Fitting a minibinder to a tyrosine recombinase

The binder covers a mixed surface on a tyrosine-type recombinase/integrase from Eubacteriales: an exposed strand edge and a hydrophobic patch between strands and helices, bordered by charged and polar side chains. All structures here are computed, and each change in binding is a prediction model's judgment of the interface, not a measurement.

Target sequence: MLPIHAPKEEQKLPIYLTEHDLKLLLQTPKKYARFENHILRDTALLKMFIFTGASRSEVLSMNWEDIDFGKQIITIRKGKGEKERIVPLHENLSCDLWEYLQTRLPLSNQAIFISYLGNRMSVSNFQTLFKGYVKKVGLEDKGYTIHKCRHSFASLLHQNGVDLLSIKELLGHENLNSTKIYTHTNVTHLNR

Starting binder: MSAADRPGSFRSPDFKRRQRRAQRIAARRRPYYRRLLAERYGGDELERRLPIFSAIATVQIPLA

The predicted pose of the binder on its target:
Amino acid sequence: MLPIHAPKEEQKLPIYLTEHDLKLLLQTPKKYARFENHILRDTALLKMFIFTGASRSEVLSMNWEDIDFGKQIITIRKGKGEKERIVPLHENLSCDLWEYLQTRLPLSNQAIFISYLGNRMSVSNFQTLFKGYVKKVGLEDKGYTIHKCRHSFASLLHQNGVDLLSIKELLGHENLNSTKIYTHTNVTHLNR
Amino acid sequence: MSAADRPGSFRSPDFKRRQRRAQRIAARRRPYYRRLLAERYGGDELERRLPIFSAIATVQIPLA
């Protein structure tokens, strides 16, 4: 009997939010947030994870200057002298980010996602917020985390024809092997 | 209605229509995406990133 679940030898994706649960979660801020500006903020926040695959630290560190509505791109910065990367600003996310931006004007803080007090949202603020929404829709027993939301992004990419190796590089192994290989390639051109 | 016909399923006619539309738009935008990526990435890395960049732009989620 083979191990059930997503065994590695079959290259199945790991556990992720179902399409139904993802839809429920994305609708949760409109249903349960106490303030209208939190509805818009939290909807954009959840969609940022779903449509960019960015890590929690990357999303929470984003500034409005990282969003180029004209070019429809997002710049994702690592913040440690590591190379930045760009991803497309997905049309669905663009609409929600634009609407959220209107509630923030005039800007007093460059952070995209701010707490109730106007400071950049901390990791602990985010975790409390996310856990709260998961509980509100009755999904707390599923063990959903924001990391599993990133797996939902991976599933959507796979459905659009992206091979699993490329998805793994995007989400989990990108900065180790790809960066080193590219750096060594550049060094081998010694007739600079 | 079968599982394939449920709204929001990846097999539903609505989902497939949205996916095809997004793929057509991304195909028309591919030269633009390449130019944006070329400003930041060279050679092999550009070619590796371009299909992923295009695919992210086409992602669809199940909606009502």
């Amino acid at each position: 009997m083979l191990p059930i679940h997503a065994p590695k030898e079959e290259q199945k994706l790991p556990i992720y939010l179902t399409e139904h649960d993802l839809k429920l979660l994305l609708q949760t801020p409109k249903k349960y947030a106490r303030f209208e500006n939190h509805i818009l903020r939290d909807t954009a926040l959840l969609k940022m994870f779903i449509f960019t695959g960015a890590s929690r630290s990357e999303v929470l560190s984003m500034n409005w200057e990282d969003i180029d509505f004209g070019k429809q791109i997002i710049t994702i910065r690592k913040g440690k002298g590591e190379k930045e990367r760009i991803v497309p600003l997905h049309e669905n996310l663009s609409c929600d980010l634009w609407e959220y931006l209107q509630t923030r004007l005039p800007l007093s803080n460059q952070a995209i996602f701010i707490s109730y007090l106007g400071n950049r949202m901390s990791v602990s603020n985010f975790q409390t917020l996310f856990k709260g929404y998961v509980k509100k829709v009755g999904l707390e027993d599923k063990g959903y985390t924001i990391h599993k939301c990133r797996h939902s992004f991976a599933s959507l990419l796979h459905q659009n024809g992206v091979d699993l190796l490329s998805i793994k590089e995007l989400l989990g192994h990108e900065n180790l092997n790809s960066t080193k290989i590219y750096t060594h390639t550049n060094v081998t051109h010694l007739n600079r | 209605m079968s599982a394939a016909d449920r709204p929001g399923s990846f097999r539903s006619p609505d989902f497939k229509r949205r996916q095809r539309r997004a793929q057509r738009i991304a195909a028309r935008r591919r030269p633009y995406y390449r130019r944006l990526l070329a400003e930041r990435y060279g050679g092999d890395e550009l070619e590796r990133r371009l299909p992923i960049f295009s695919a992210i732009a086409t992602v669809q989620i199940p909606l009502a």

The 64-residue binder lays I52, F53, I56 and V59 of its third helix across the patch, which includes the target's I86, V87, P88 and F153. From the second helix, L37 and R40 also lean on target I86. Each mutant is built on the incumbent, the best design so far, and compared with it. Swaps are always in the binder.

E45->R reverses the charge of a third-helix glutamate that grazes target K83. The predicted effect is negative. Although binder R49 gains a salt bridge to target E169, the new arginine puts a positive charge beside the lysine, and repulsion is the likely cost.

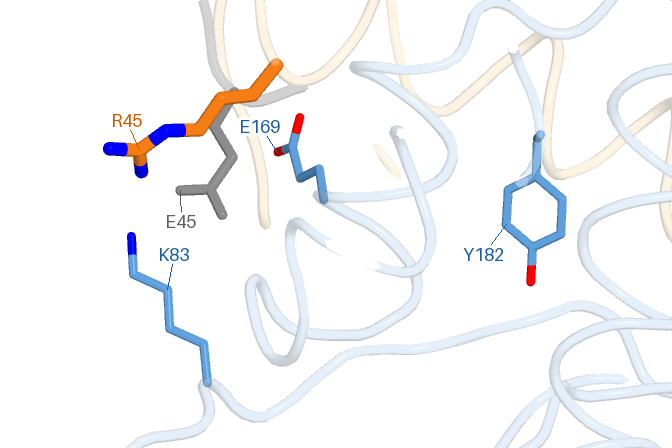
E45->R with target K83, E169 and Y182, showing the old side chain in gray, the new one in orange and target residues in blue. Each close-up shows one of several predicted models, with close polar atoms joined by dashes; the description keeps to bonds found in a majority of the models.

R11->D reverses a charge in the first loop, where the arginine has no lasting partner on the target. The predicted effect is neutral. The aspartate only brushes target E19, probably too lightly for its charge to matter.

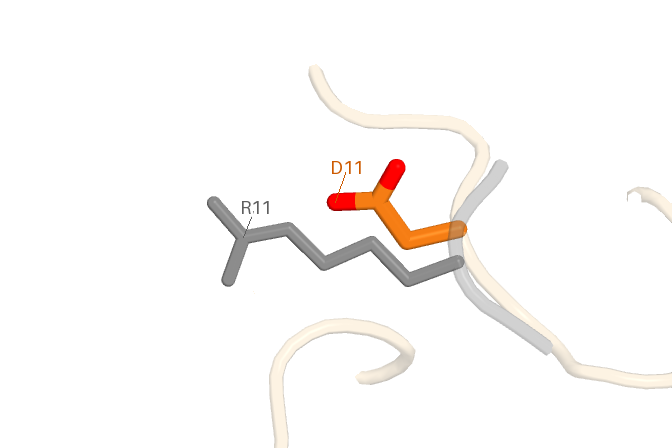
R11->D, with the old binder laid onto the new pose and no target residue near enough to draw.

P51->D replaces a third-helix proline that makes no steady contact. This mutant is neutral in the prediction. The aspartate just reaches target V162, a nonpolar side chain that offers a carboxylate nothing to pair with.

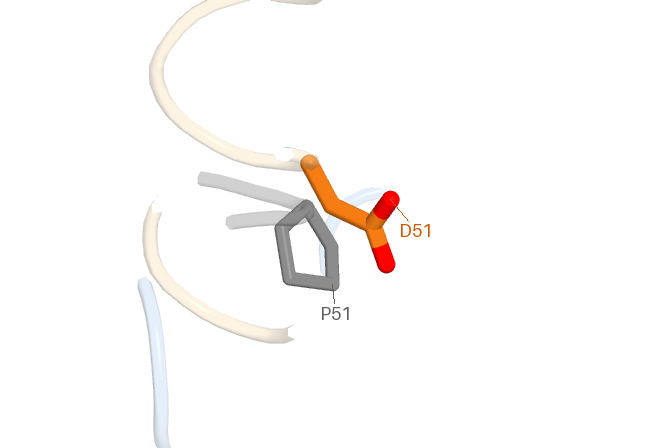
P51->D, with no target residue close enough to show.

P7->E + R11->D + R49->Q changes two residues without steady contacts and a third-helix arginine that forms a salt bridge with target E174. The predicted effect is positive, and all three swaps enter the incumbent. E7 and D11 remain unengaged, while Q49 skims target R85. The pose shifts, however: binder F10 settles on target T18, binder F15 meets target L156, and binder R18 pairs with target E19. These new contacts plausibly outweigh those lost, including the hydrogen bond from binder V59 to target H90. No single swap can be credited, though R11->D alone was neutral.

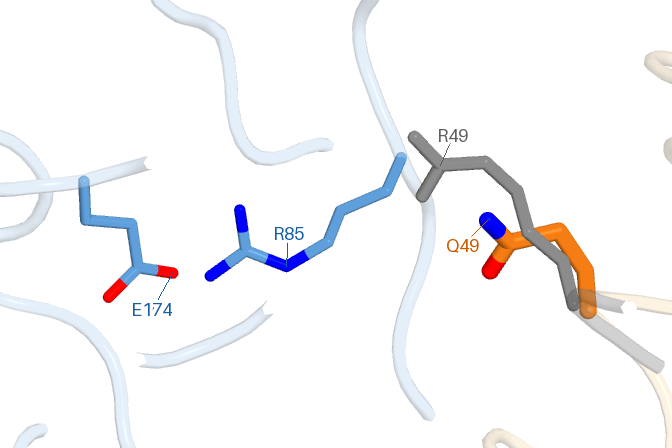
R49->Q with target R85 and E174.

R18->Q + L36->F + A55->G alters the arginine paired with target E19, a second-helix leucine resting on target K71 and I73, and a third-helix alanine lightly touching target L157, N160 and V162. Here the predicted effect is strongly negative. In a shifted pose, Q18 loses the salt bridge, F36 keeps only target K71, and the G55 backbone hydrogen-bonds to target N160. The lost charge pair, the bulkier ring and a helix-loosening glycine could each contribute.

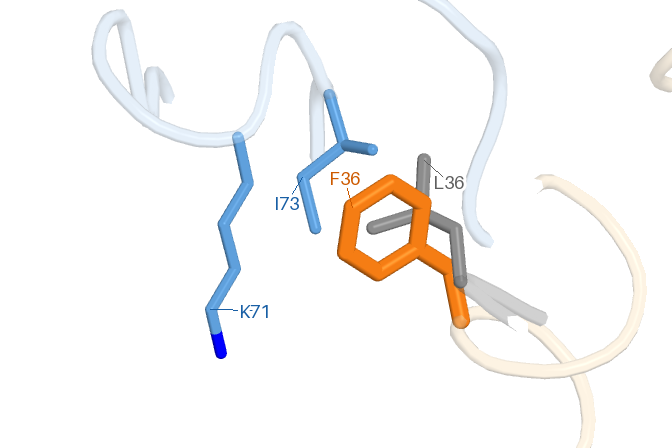
L36->F with target K71 and I73.

F15->Y adds a hydroxyl to the second-helix ring lying against target L156. The swap has a large negative predicted effect. The tyrosine only grazes target E19 and L156, the pose moves, and binder Q19 loses its hydrogen bond to target Q159. The site may lack room for a longer side chain with a hydroxyl at its tip.

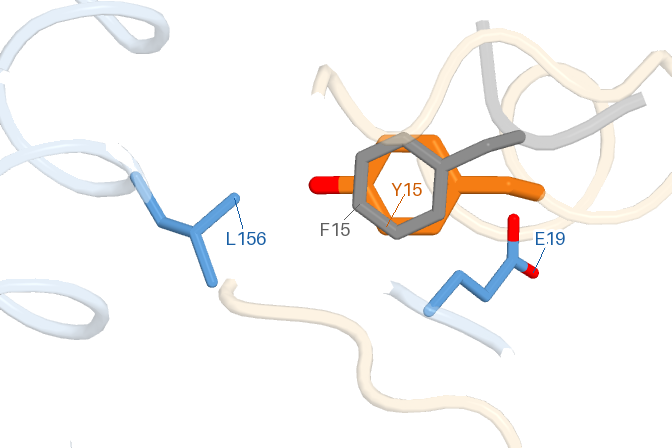
F15->Y with target E19 and L156.

P62->V replaces a proline at the end of the third helix that has no steady contact in the incumbent. The predicted effect is positive, so the valine is carried forward. It makes only glancing contact with target E19, too little to explain the gain. Unlike proline, valine has a backbone NH, which may help the helix end settle.

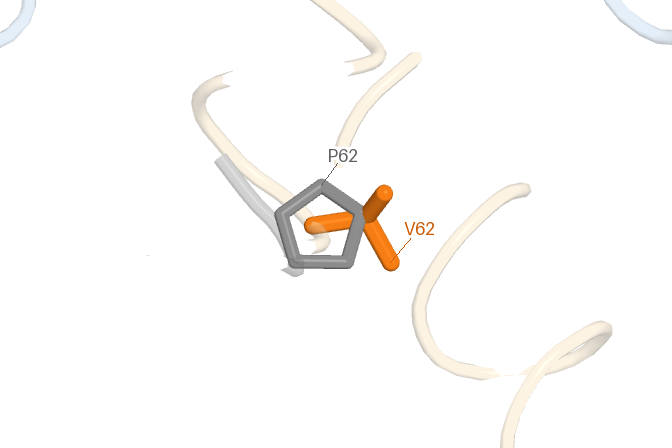
P62->V, with no target residue within drawing distance.

F15->H + K16->N + E39->D changes three second-helix residues: the ring against target E19 and L156, a free lysine, and a glutamate paired with target K71. Together they have a neutral predicted effect, and the incumbent stays. H15 hydrogen-bonds to target E19 and Q159, N16 remains free, and D39 preserves the salt bridge. Histidine may repay lost packing with polar bonds, which suggests that tyrosine's trouble is shape more than polarity.

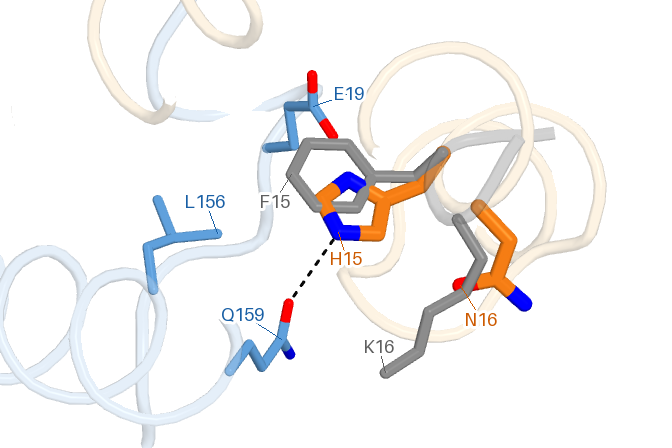
F15->H and K16->N with target E19, L156 and Q159.

K16->R keeps the charge of that unengaged lysine. No real change is predicted. Arginine also finds no lasting partner, so the position seems to contribute little.

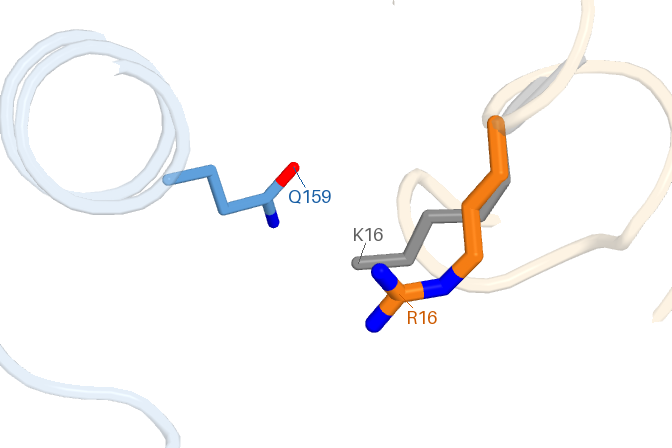
K16->R with target Q159.

D44->E lengthens an acid early in the third helix that has no stable target contact. Its predicted effect is neutral, presumably because the extra reach still brings the carboxylate to no partner.

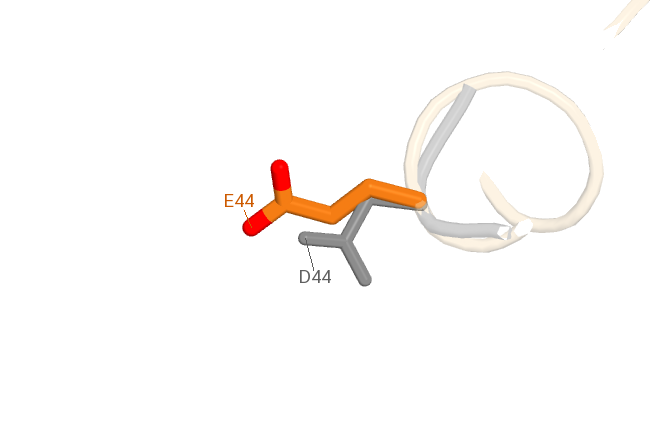
D44->E, with no target residue near enough to appear.

S9->K puts a long, charged side chain in place of a loop serine that brushes target T18. The prediction is essentially unchanged. Lysine touches the threonine just as lightly, and a new hydrogen bond from the binder's F10 backbone to target Q159 brings no evident benefit.

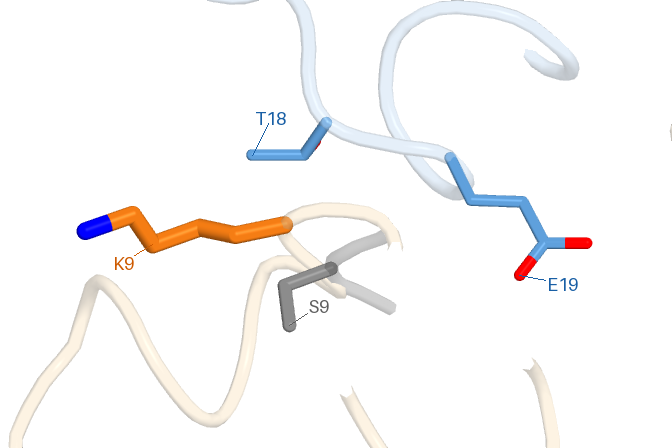
S9->K with target T18 and E19.

S9->E + Y32->R + L36->Q replaces the same serine, a second-helix tyrosine hydrogen-bonded to the backbone of target K71, and the leucine resting on that lysine. The net predicted effect is neutral. E9 lies against target T18 and R32 disengages, while Q36 hydrogen-bonds to the backbone of target K71 and Q72 and contacts target I73. The glutamine amide may take over the tyrosine's job of satisfying exposed backbone.

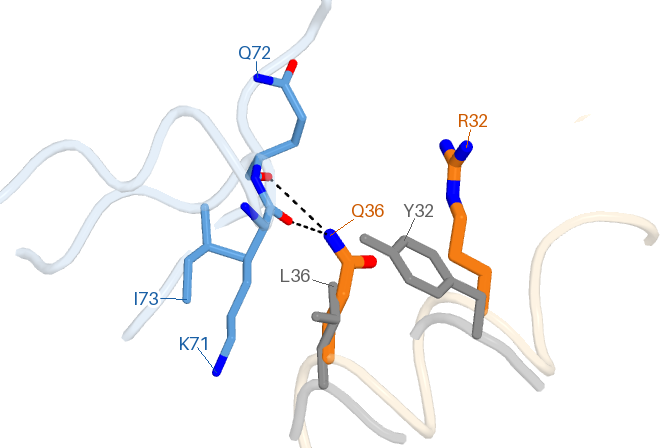
L36->Q and Y32->R with target K71, Q72 and I73.

R6->P removes a first-helix arginine with no steady hold on the target. The predicted effect is negligible. Proline makes no contact either, and its rigid backbone is probably tolerated so near the start of the chain.

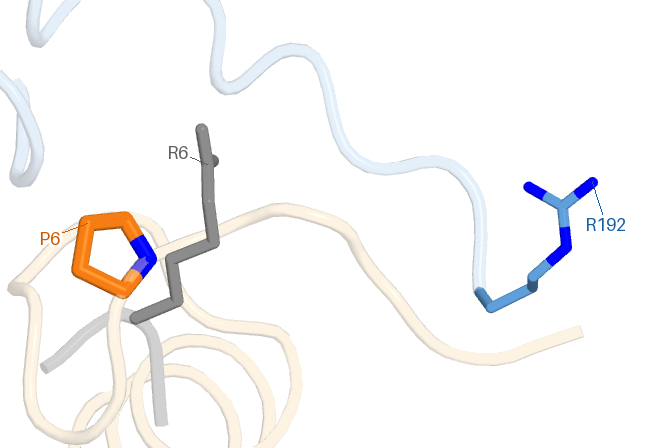
R6->P with target R192.

D5->E extends a first-helix aspartate that sits near the like-charged target D21. The predicted effect is again neutral. Glutamate leaves that acid and grazes target T18, suggesting that the original repulsion costs little.

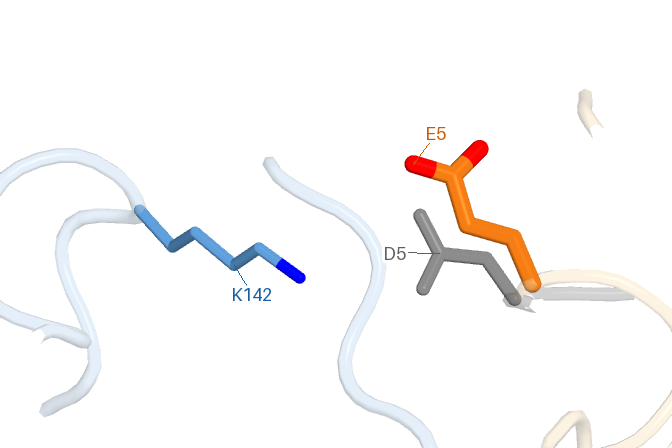
D5->E with target K142.

Y32->W + R40->G + P51->E changes the tyrosine bonded to the target's K71 backbone, the arginine lying on target I86, and the proline now skimming target V162. A strongly negative predicted effect follows. W32 contacts target I73 and P88 and bonds backbone to backbone with target K71, G40 loses contact, and E51 still skims the valine. The pose shifts, parting binder G8 from target E19 and binder F10 from target T18. The larger ring may pull the binder out of register, or glycine may remove support at the strand, but this mutant cannot separate the causes.

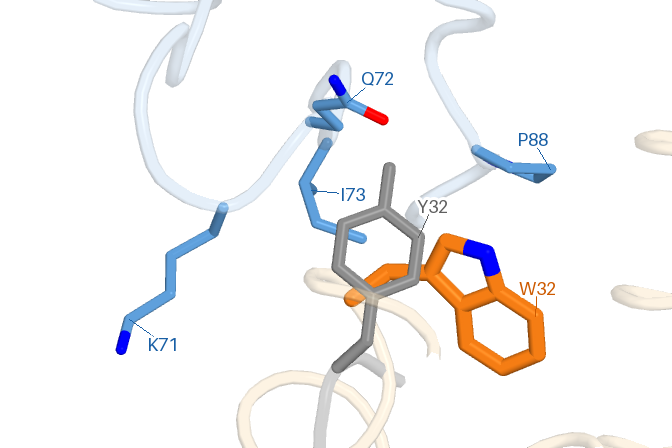
Y32->W with target K71, Q72, I73 and P88, the old binder laid onto the new pose.

R6->K exchanges the unengaged first-helix arginine for another positive residue. The swap is predicted to be neutral. Lysine stays off the target, as proline did, consistent with a position outside the interface.

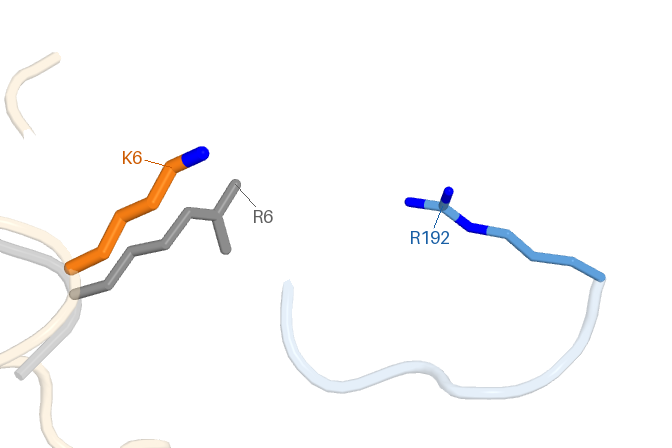
R6->K with target R192.

E45->Q removes the charge from a glutamate that, in the incumbent, forms a salt bridge with target K83. The predicted effect is neutral, even though glutamine keeps no steady contact. Set beside E45->R, this suggests that avoiding repulsion matters more here than keeping the attraction.

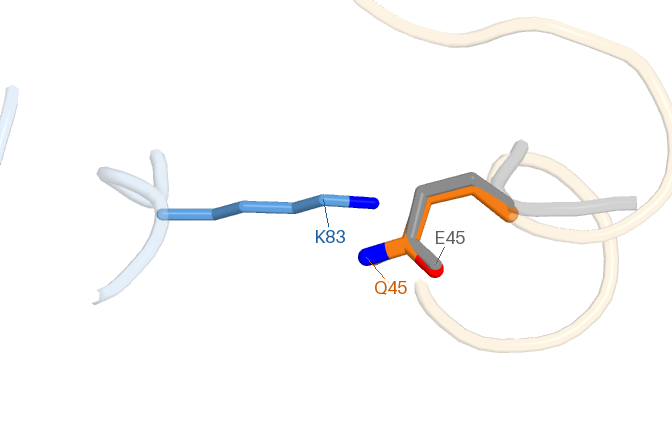
E45->Q with target K83.

The best design overall carries P7->E + R11->D + R49->Q + P62->V. Its predicted binding is far better than that of the start, and its interface is modelled with confidence.

Final binder: MSAADREGSFDSPDFKRRQRRAQRIAARRRPYYRRLLAERYGGDELERQLPIFSAIATVQIVLA

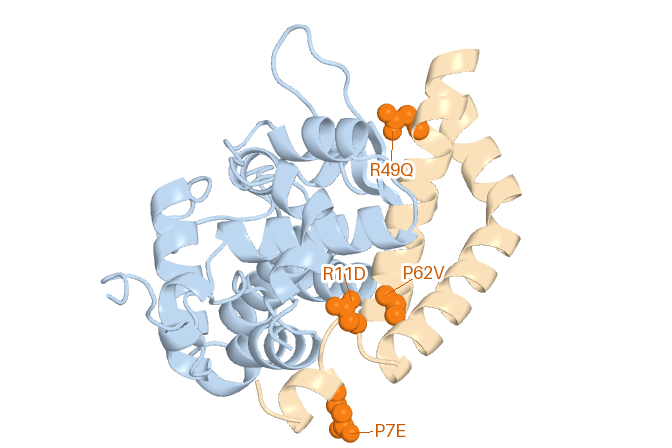
The whole final complex, with the target in pale blue, the binder in pale orange and the side chains that differ from the start as orange spheres.

The predictions favor a binder that covers the target's hydrophobic patch with nonpolar side chains at I52, F53, I56 and V59, while its Y41 and Q60 hydrogen-bond to target backbone. These positions are never swapped, so the case for them rests on contacts alone. The favored pose also brings the binder's F10 and F15 rings onto target E19 and L156, with a positive R18 pairing with that glutamate. Binder position 15 suits phenylalanine and, alongside other swaps, tolerates histidine. Position 62 does better with valine than proline, and E7, D11 and Q49 are favored as a set.

The binder's peripheral positions 5, 6, 9, 16 and 44 accept the swaps tried without predicted gain. The predictions disfavor tyrosine at 15 and arginine at 45, beside target K83. They also argue for caution with larger rings at 32 or 36 and helical glycines at 40 or 55, although those swaps, like the loss of R18, appear only in combination.